Designing a minibinder against a bacterial F5/8 type C domain-containing protein

The surface this binder covers is a helix rich in aromatic side chains, together with neighbouring loops studded with leucines. The binder is a 64-residue chain with three helices. All structures and effects described here come from computer prediction, and none is measured.

Target sequence: MPQPAPLKTALLEPSGILSTIWRRWFHSVGQSGYVDRGDPSAYDWTHADLTEDGTWRDLDLSSIIPETAKLVHLRVIVQDDAASSSLALRENGNSNLHNGNAVRTQAPDIVNEGEVLVKPDKNRKIEYNATNTTWTLINIVVRGWFL

Starting binder: MSEERVRAIFEQFLQELENHPDYEVPEENRAGFLRFLNRFMQRLFAGDDSDDDDNFRLFVRRRQ

Folding the sequences together gives this model.
Amino acid sequence: MPQPAPLKTALLEPSGILSTIWRRWFHSVGQSGYVDRGDPSAYDWTHADLTEDGTWRDLDLSSIIPETAKLVHLRVIVQDDAASSSLALRENGNSNLHNGNAVRTQAPDIVNEGEVLVKPDKNRKIEYNATNTTWTLINIVVRGWFL
Amino acid sequence: MSEERVRAIFEQFLQELENHPDYEVPEENRAGFLRFLNRFMQRLFAGDDSDDDDNFRLFVRRRQ
Repeated sequence: MPQPAPLKTALLEPSGILSTIWRRWFHSVGQSGYVDRGDPSAYDWTHADLTEDGTWRDLDLSSIIPETAKLVHLRVIVQDDAASSSLALRENGNSNLHNGNAVRTQAPDIVNEGEVLVKPDKNRKIEYNATNTTWTLINIVVRGWFL
Repeated sequence: MSEERVRAIFEQFLQELENHPDYEVPEENRAGFLRFLNRFMQRLFAGDDSDDDDNFRLFVRRRQ
């Protein structure tokens, strides 16, 4: 976790070089890349916004994340009248089985949730795949990203 | 360190300085400051504590 900016401390020594405290701050932010998006007033997508047909579809993050985001942190909430319905998320076009993430219903009519890290492509898109079923609820929100 | 990461740090620093009572980076200095910061961050993470290019005052000004 990065240190807070030392706003009460001089930025420069009298010599004009960076102060030790601010040098430490630059080191701290260079090690930590996480940007907390804060408190959005709504989910970014609900199930009505998605095509839920069991195929991989684009999810466009370009209005949310900066071009410099290397990894996106999302919260996903799901509910269906059956267990084992899933919303999977992946880097666009990635067929690697081991790096996929899914949030899956565990019991009928019980909400389940998870957090997912996904690498966006150069156009700031990821892909989702929702089980071909009639969902009660899918909510997706971006919580933050790594630079 | 990638140039993209340095640009993010640059933007974060400028945002923090908006809240600092004593310092600013004038608009005309921003491009030069980004290039300077790129070199500074590379040396900082390479473990080079040399001061020969640590001259923030060329780019950062005290507020009047």

Each mutant is made from the working design, the best so far, and compared with it. Replacements are always in the binder.

1. What does p.Glu4Gln + p.Phe56Lys do? Glu4 forms a salt bridge with target Lys70, and Phe56, in the third helix, rests on target Leu12, Leu18 and Phe26. Result: Predicted affinity decreases sharply, and no reliable complex emerges. A charged lysine in that oily patch is a plausible cause, although the replacements are not tested separately.

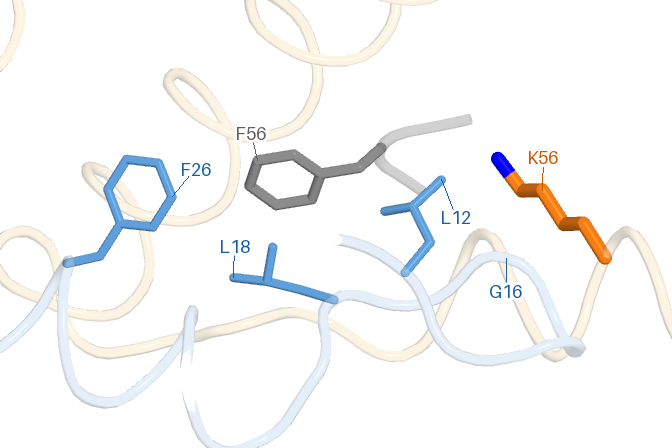
The p.Phe56Lys mutant is laid onto the earlier pose near target Leu12, Leu18 and Phe26, with the old side chain gray, the new one orange and target residues blue. Each close-up shows one of several predicted models, with close polar atoms joined by dashes; only those that persist from model to model count as bonds in the text.

2. How does p.Glu4Met + p.Leu44Lys fare? Glu4 pairs with target Lys70, while Leu44, in the second helix, lies against target Arg23, Phe26 and His27. Result: The mutant is a poorer predicted binder, with an uncertain placement. Lys44 would bring positive charge close to target Arg23, which may contribute.

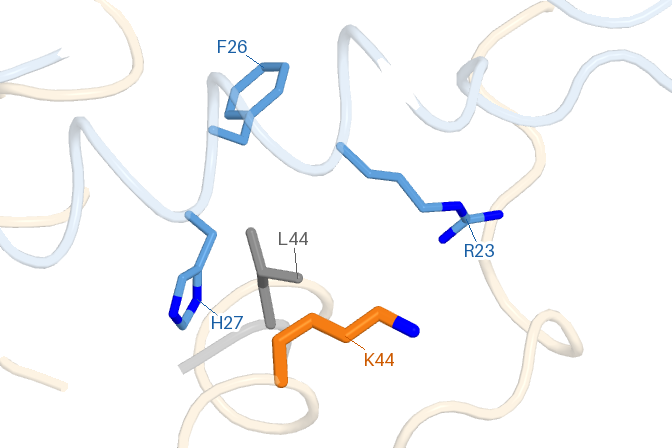
Here p.Leu44Lys is shown with target Arg23, Phe26 and His27.

3. What follows from p.Arg5Gly + p.Leu37Lys + p.Asp54Asn? Arg5 hydrogen-bonds to the backbone of target Val29 and Ser32, and Leu37 touches target Phe26. Asp54 meets target Ile17 and forms a salt bridge with Arg23. Result: The calculation strongly disfavors the mutant and cannot settle on a pose. Glycine could loosen the first helix, lysine suits an aromatic neighbour less well than leucine here, and asparagine lacks the bridging charge, so the cause remains open.

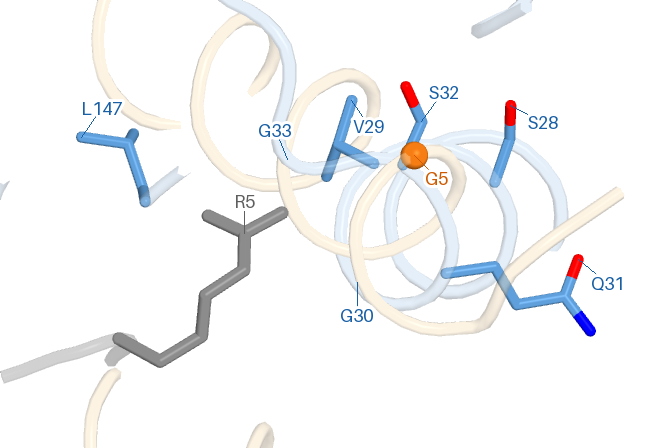
The p.Arg5Gly site is overlaid on the earlier pose beside target Val29, Gly30 and Ser32.

4. What happens with p.Ala8Pro + p.Phe13Gln? In the first helix, Ala8 touches target Leu147, and Phe13 sits among target Leu11, Trp22, Trp25 and Phe26. Result: Predicted affinity decreases greatly, leaving no trustworthy arrangement. Proline tends to break helices, and glutamine is a polar substitute for a ring in an aromatic cluster. Either could be enough.

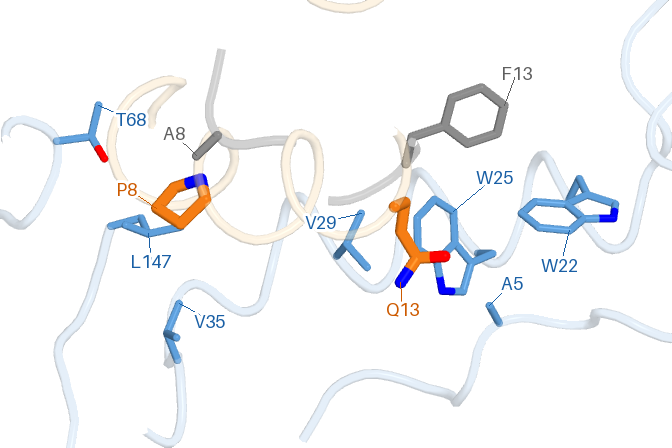
Both p.Phe13Gln and p.Ala8Pro appear on the earlier pose, with target Trp22, Trp25, Val29 and Leu147.

5. What is the effect of p.Ile9Trp? Ile9, in the first helix, nestles against target Phe26 and Val29. Result: This is a much poorer predicted binder, and its position on the target is unresolved. Both side chains are hydrophobic, so shape is the likely problem: tryptophan is probably too bulky for the space.

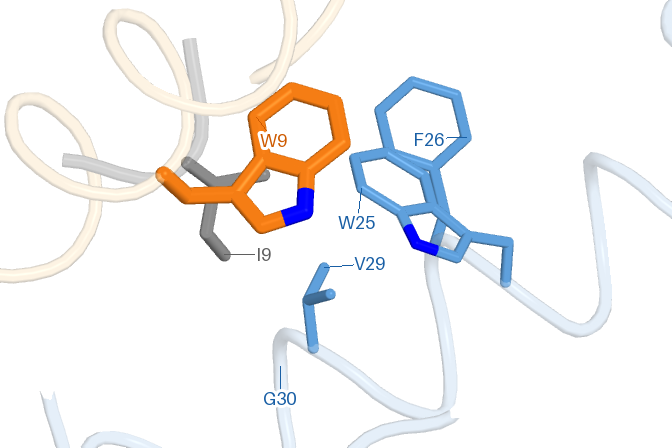
Set on the earlier pose, p.Ile9Trp is drawn with target Trp25, Phe26, Val29 and Gly30.

6. Where does p.Arg5Gln + p.Phe56Leu lead? Arg5 bonds to the target backbone at Val29 and Ser32, and Phe56 covers target Leu12, Leu18 and Phe26. Result: The pair is heavily disfavored by the calculation and yields no dependable pose. Leucine keeps position 56 hydrophobic but may not fill the room the ring occupies. This mutant cannot separate that effect from the change at position 5.

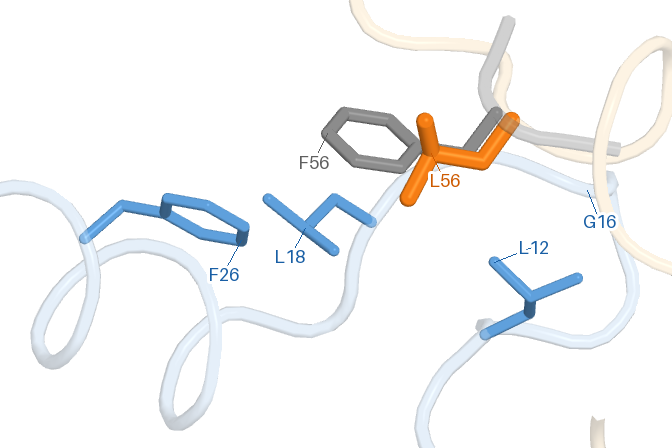
This view shows p.Phe56Leu with target Leu12, Gly16, Leu18 and Phe26.

7. What comes of p.Ala8Asp + p.Met41Ser? Ala8 contacts target Leu147, and Met41, in the second helix, contacts target Phe26. Result: Predicted affinity decreases steeply, with no convincing docking. A charge beside a leucine and a shortened side chain beside a phenylalanine could each spoil the nonpolar packing.

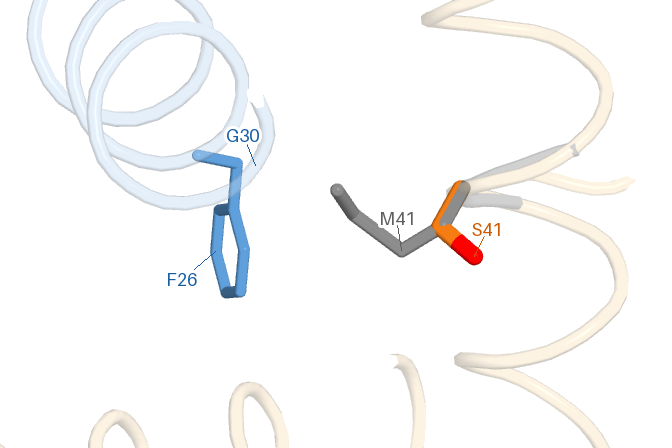
The earlier pose frames p.Met41Ser, with target Phe26 and Gly30.

8. What does p.Arg57Lys do? Arg57, in the third helix, hydrogen-bonds to the backbone of target Ser15 and leans on Gly16. Result: Predicted affinity is essentially unchanged, and the working design stays. Lys57 only grazes target Leu12, Ser15 and Gly16, and binder Arg5 loses its bond to target Val29. These hydrogen bonds appear to contribute little.

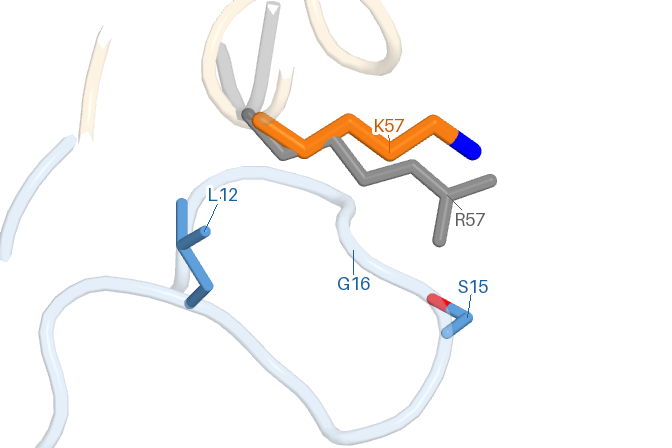
The p.Arg57Lys replacement is pictured beside target Leu12, Ser15 and Gly16.

9. How does p.Arg5Met + p.Phe13Ser + p.Phe40Asn compare? Arg5 bonds to the target backbone, Phe13 fills the cluster around target Trp22 and Trp25, and Phe40, in the second helix, touches target Leu18 and Phe26. Result: The mutant is a far poorer predicted binder that cannot be placed with confidence. Trading both rings for small polar groups probably hollows out the interface, though no single replacement can be blamed.

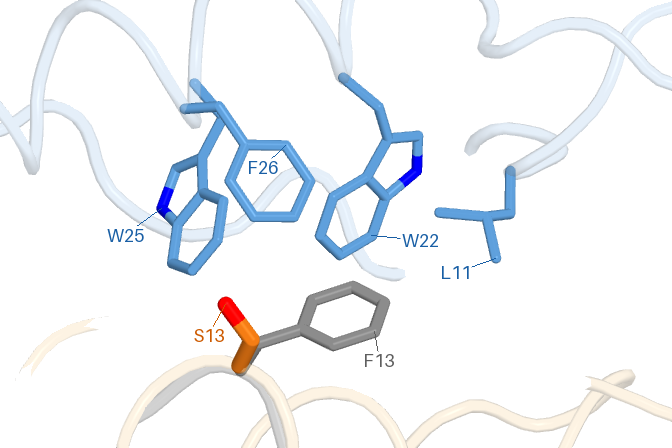
On the earlier pose, p.Phe13Ser is shown among target Leu11, Trp22, Trp25 and Phe26.

10. What happens with p.Met1Asn? Met1, in the loop that begins the chain, rests on target Gly30. Result: Predicted affinity decreases. Asn1 makes no lasting contact with the target, suggesting that the longer, nonpolar methionine provides useful cover even at the chain's end.

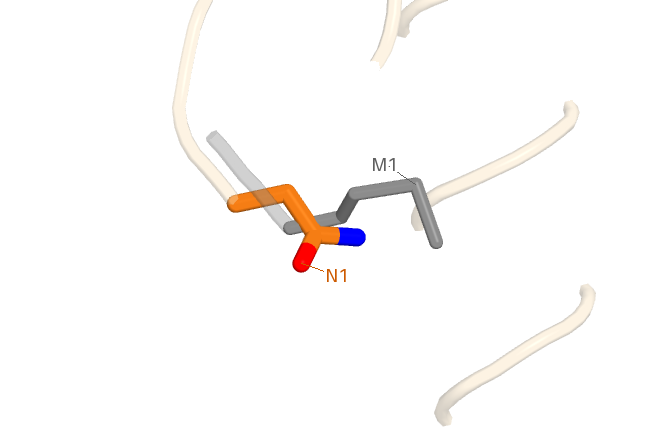
For p.Met1Asn, the old binder is laid onto the new pose, with no target residue near enough to draw.

11. What is the effect of p.Gln12Leu? Gln12, in the first helix, lies against target Trp25. Result: The mutant is favored by the calculation and becomes the working design. Leu12 keeps target Trp25 and adds Val29 and Val35, so a nonpolar side chain seems to suit this patch. Binder Ala8 gains target Thr68, and binder His20 gains target Trp22. Hydrogen bonds to the backbone of target Val29 and Leu7 disappear, as does binder Tyr23's contact with target Ala10.

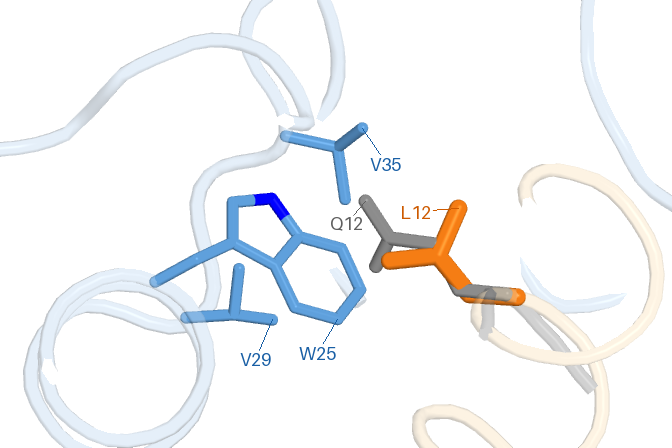
With the old binder laid onto the new pose, p.Gln12Leu appears beside target Trp25, Val29 and Val35.

12. What follows from p.Arg5Gln + p.Leu12Gln + p.Phe45Met? Arg5 now bonds to the backbone of target Gly30, and Leu12 touches target Trp25, Val29 and Val35. Phe45, in the second helix, covers target His27, Gly30 and Gln31. Result: Predicted affinity increases, and all three replacements carry forward. Gln5 has no stable contact, Gln12 meets target Trp25 and Val35 and hydrogen-bonds to Trp145, and Met45 keeps the old ring's partners. The new bond may offset the loss of leucine, but the gain belongs to the combination. Since Gln5 is tolerated here, p.Phe56Leu becomes the stronger suspect in mutant 6.

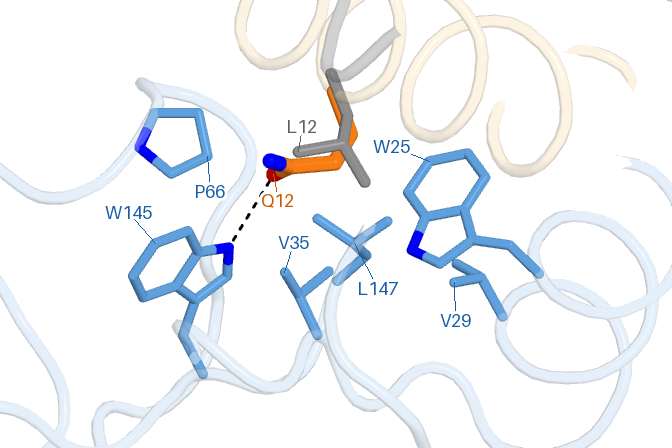
The view of p.Leu12Gln includes target Trp25, Val29, Val35 and Trp145.

13. What does p.Glu18Arg do? Glu18, in the first helix, has no regular partner on the target. Result: The calculation is indifferent, so the replacement is not kept. Arg18 also stays clear of the target, which probably explains why reversing the charge matters so little.

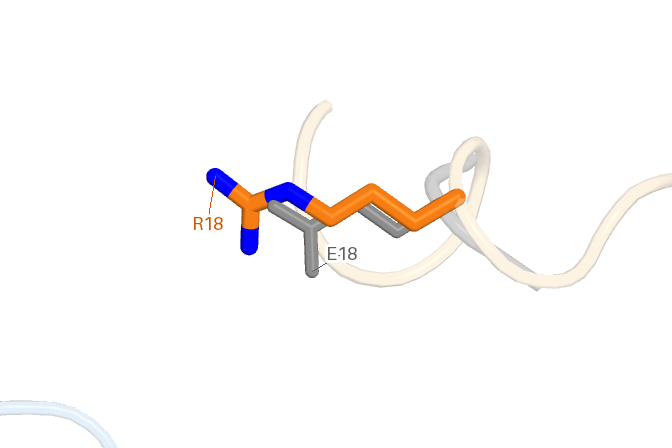
Here p.Glu18Arg is shown with no target residue within drawing range.

14. How does p.Leu44Ile fare? Leu44 lies against target Arg23, Phe26 and His27. Result: The mutant is a poorer predicted binder. Ile44 keeps target Phe26 and His27 but loses Arg23, which now forms a salt bridge with binder Asp54 and sits near the like-charged binder Arg43. Binder Glu4 also loses its bridge to target Lys70. Isoleucine branches closer to the backbone and may lack leucine's reach.

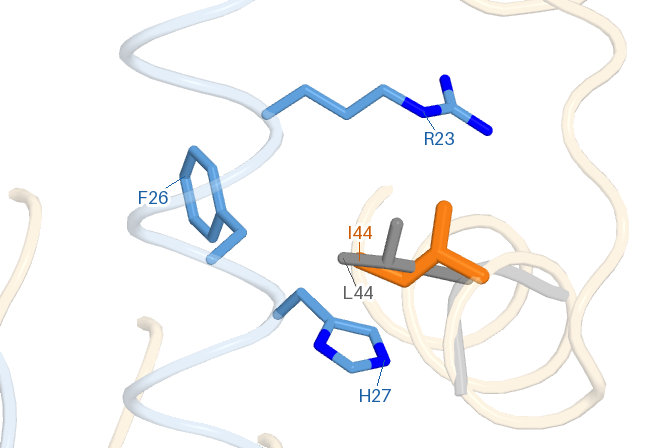
The old binder is overlaid on the new pose to show p.Leu44Ile with target Arg23, Phe26 and His27.

15. What comes of p.Phe13Leu + p.Phe56Leu + p.Arg57Tyr? Phe13 and Phe56 both touch target Phe26 and its hydrophobic neighbours, while Arg57 meets target Ser15 and Gly16. Result: Predicted affinity decreases markedly, and no credible pose remains. Hydrophobicity alone may not substitute for the rings' broad, flat surfaces, although the tyrosine could also be responsible.

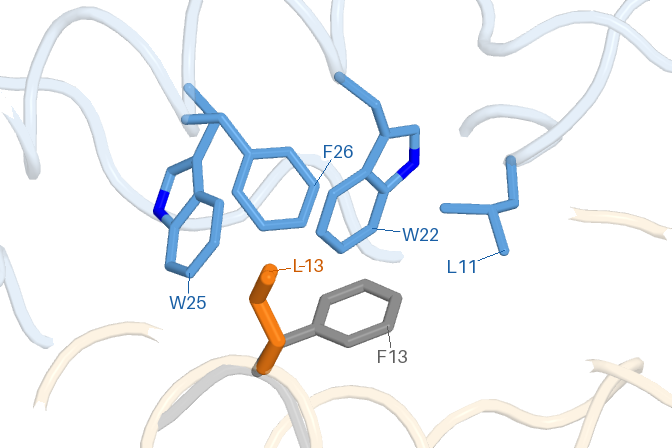
The p.Phe13Leu site is placed on the earlier pose among target Leu11, Trp22, Trp25 and Phe26.

16. What happens with p.Glu4Ala? Glu4 still forms its salt bridge with target Lys70. Result: Predicted affinity holds about level, and Glu4 stays. Ala4 makes no persistent contact, so the bridge seems dispensable. That points toward the lysine replacements as the trouble in mutants 1 and 2.

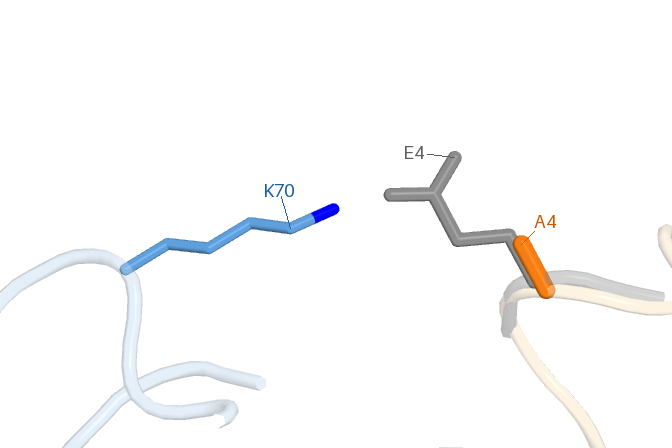
This close-up shows p.Glu4Ala and target Lys70.

17. What is the effect of p.Met45Ile? Met45 spreads over target His27, Gly30 and Gln31. Result: The calculation strongly disfavors the mutant and finds no secure pose. Phenylalanine and methionine both work in the models and neither branches at its first side-chain carbon, so isoleucine's early branch may fit badly against the target helix.

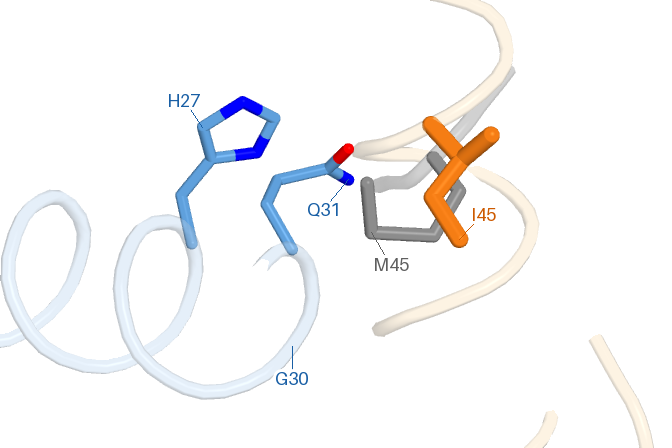
The p.Met45Ile replacement is drawn with target His27, Gly30 and Gln31.

18. Where does p.Glu11Ala + p.Gln12Leu lead? Glu11, in the first helix, only brushes target Thr68. Gln12 touches target Trp25 and Val35 and hydrogen-bonds to Trp145. Result: This is a much better predicted binder and becomes the working design. Ala11 rests on target Glu115, while Leu12 meets target Trp25, Leu71 and Leu117. Binder Glu4 trades target Lys70 for Arg143 and Asp36, binder Gln5 bonds to the backbone of target Gly30, and binder Ala8 leaves target Thr68 and Leu147. Removing a negative charge may let the helix approach target Glu115 while leucine finds nonpolar partners, but their shares of the gain are unknown.

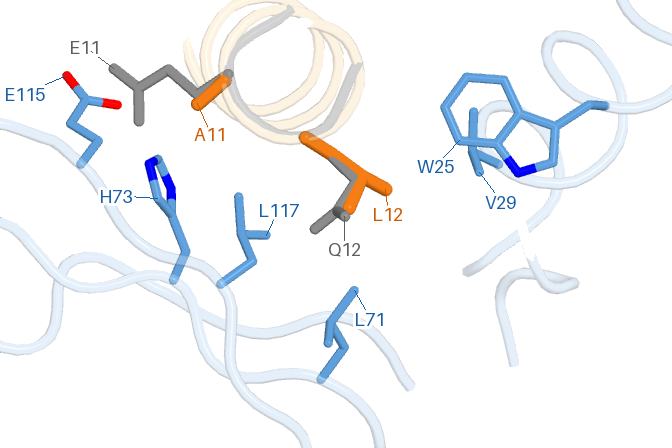
With the old binder laid onto the new pose, p.Glu11Ala and p.Gln12Leu appear with target Trp25, Leu71, Glu115 and Leu117.

19. What does p.Glu4Ala do in this setting? Glu4 now bridges to target Arg143 but also presses against the like-charged Asp36. Result: The mutant is a comparable predicted binder and is not adopted. Ala4 touches target Tyr34. Binder Asp53 and Asp54 gain contacts with target Leu18 and Ile17, respectively, while binder Gln5 loses its bond to target Ser32. The attraction and repulsion around Glu4 may roughly cancel.

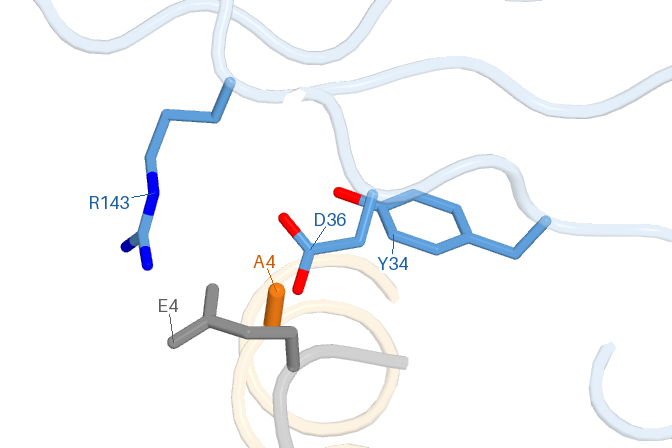
Here p.Glu4Ala is shown beside target Tyr34, Asp36 and Arg143.

The best design is mutant 18, which differs from the start by p.Arg5Gln + p.Glu11Ala + p.Gln12Leu + p.Phe45Met. Its interface is modelled with confidence, and it is a far better predicted binder than the starting design.

Final binder: MSEEQVRAIFALFLQELENHPDYEVPEENRAGFLRFLNRFMQRLMAGDDSDDDDNFRLFVRRRQ

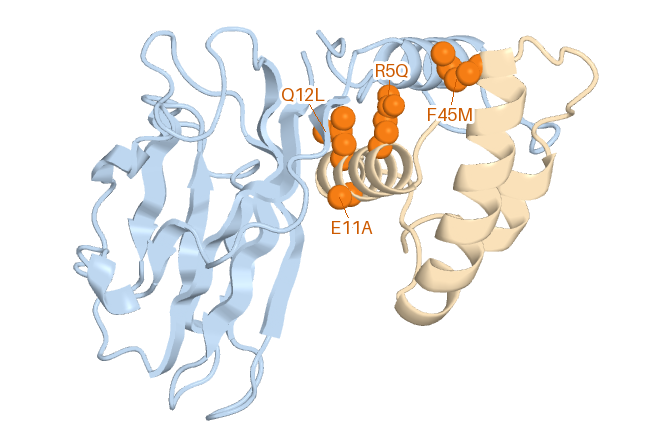
The whole final complex shows the target in pale blue, the binder in pale orange and side chains that differ from the start as orange spheres.

The predictions favor a closely fitted hydrophobic cover for the target helix, centred on Trp25 and Phe26. In the binder, they support keeping phenylalanine at 13, 40 and 56 and nonpolar side chains at 37 and 41, although these positions are tested only in combinations. Single replacements give firmer evidence for isoleucine at 9, leucine at 44, and methionine at 1 and 45. The best model also places a small, uncharged alanine at 11 against target Glu115 and a leucine at 12 against target Trp25, Leu71 and Leu117.

There is more freedom at binder positions 4, 18 and 57, where the single replacements tried barely move predicted affinity. The calculations argue against charged or small polar residues in the hydrophobic centre, extra bulk at 9, isoleucine at 44 or 45, and probably proline within the first helix.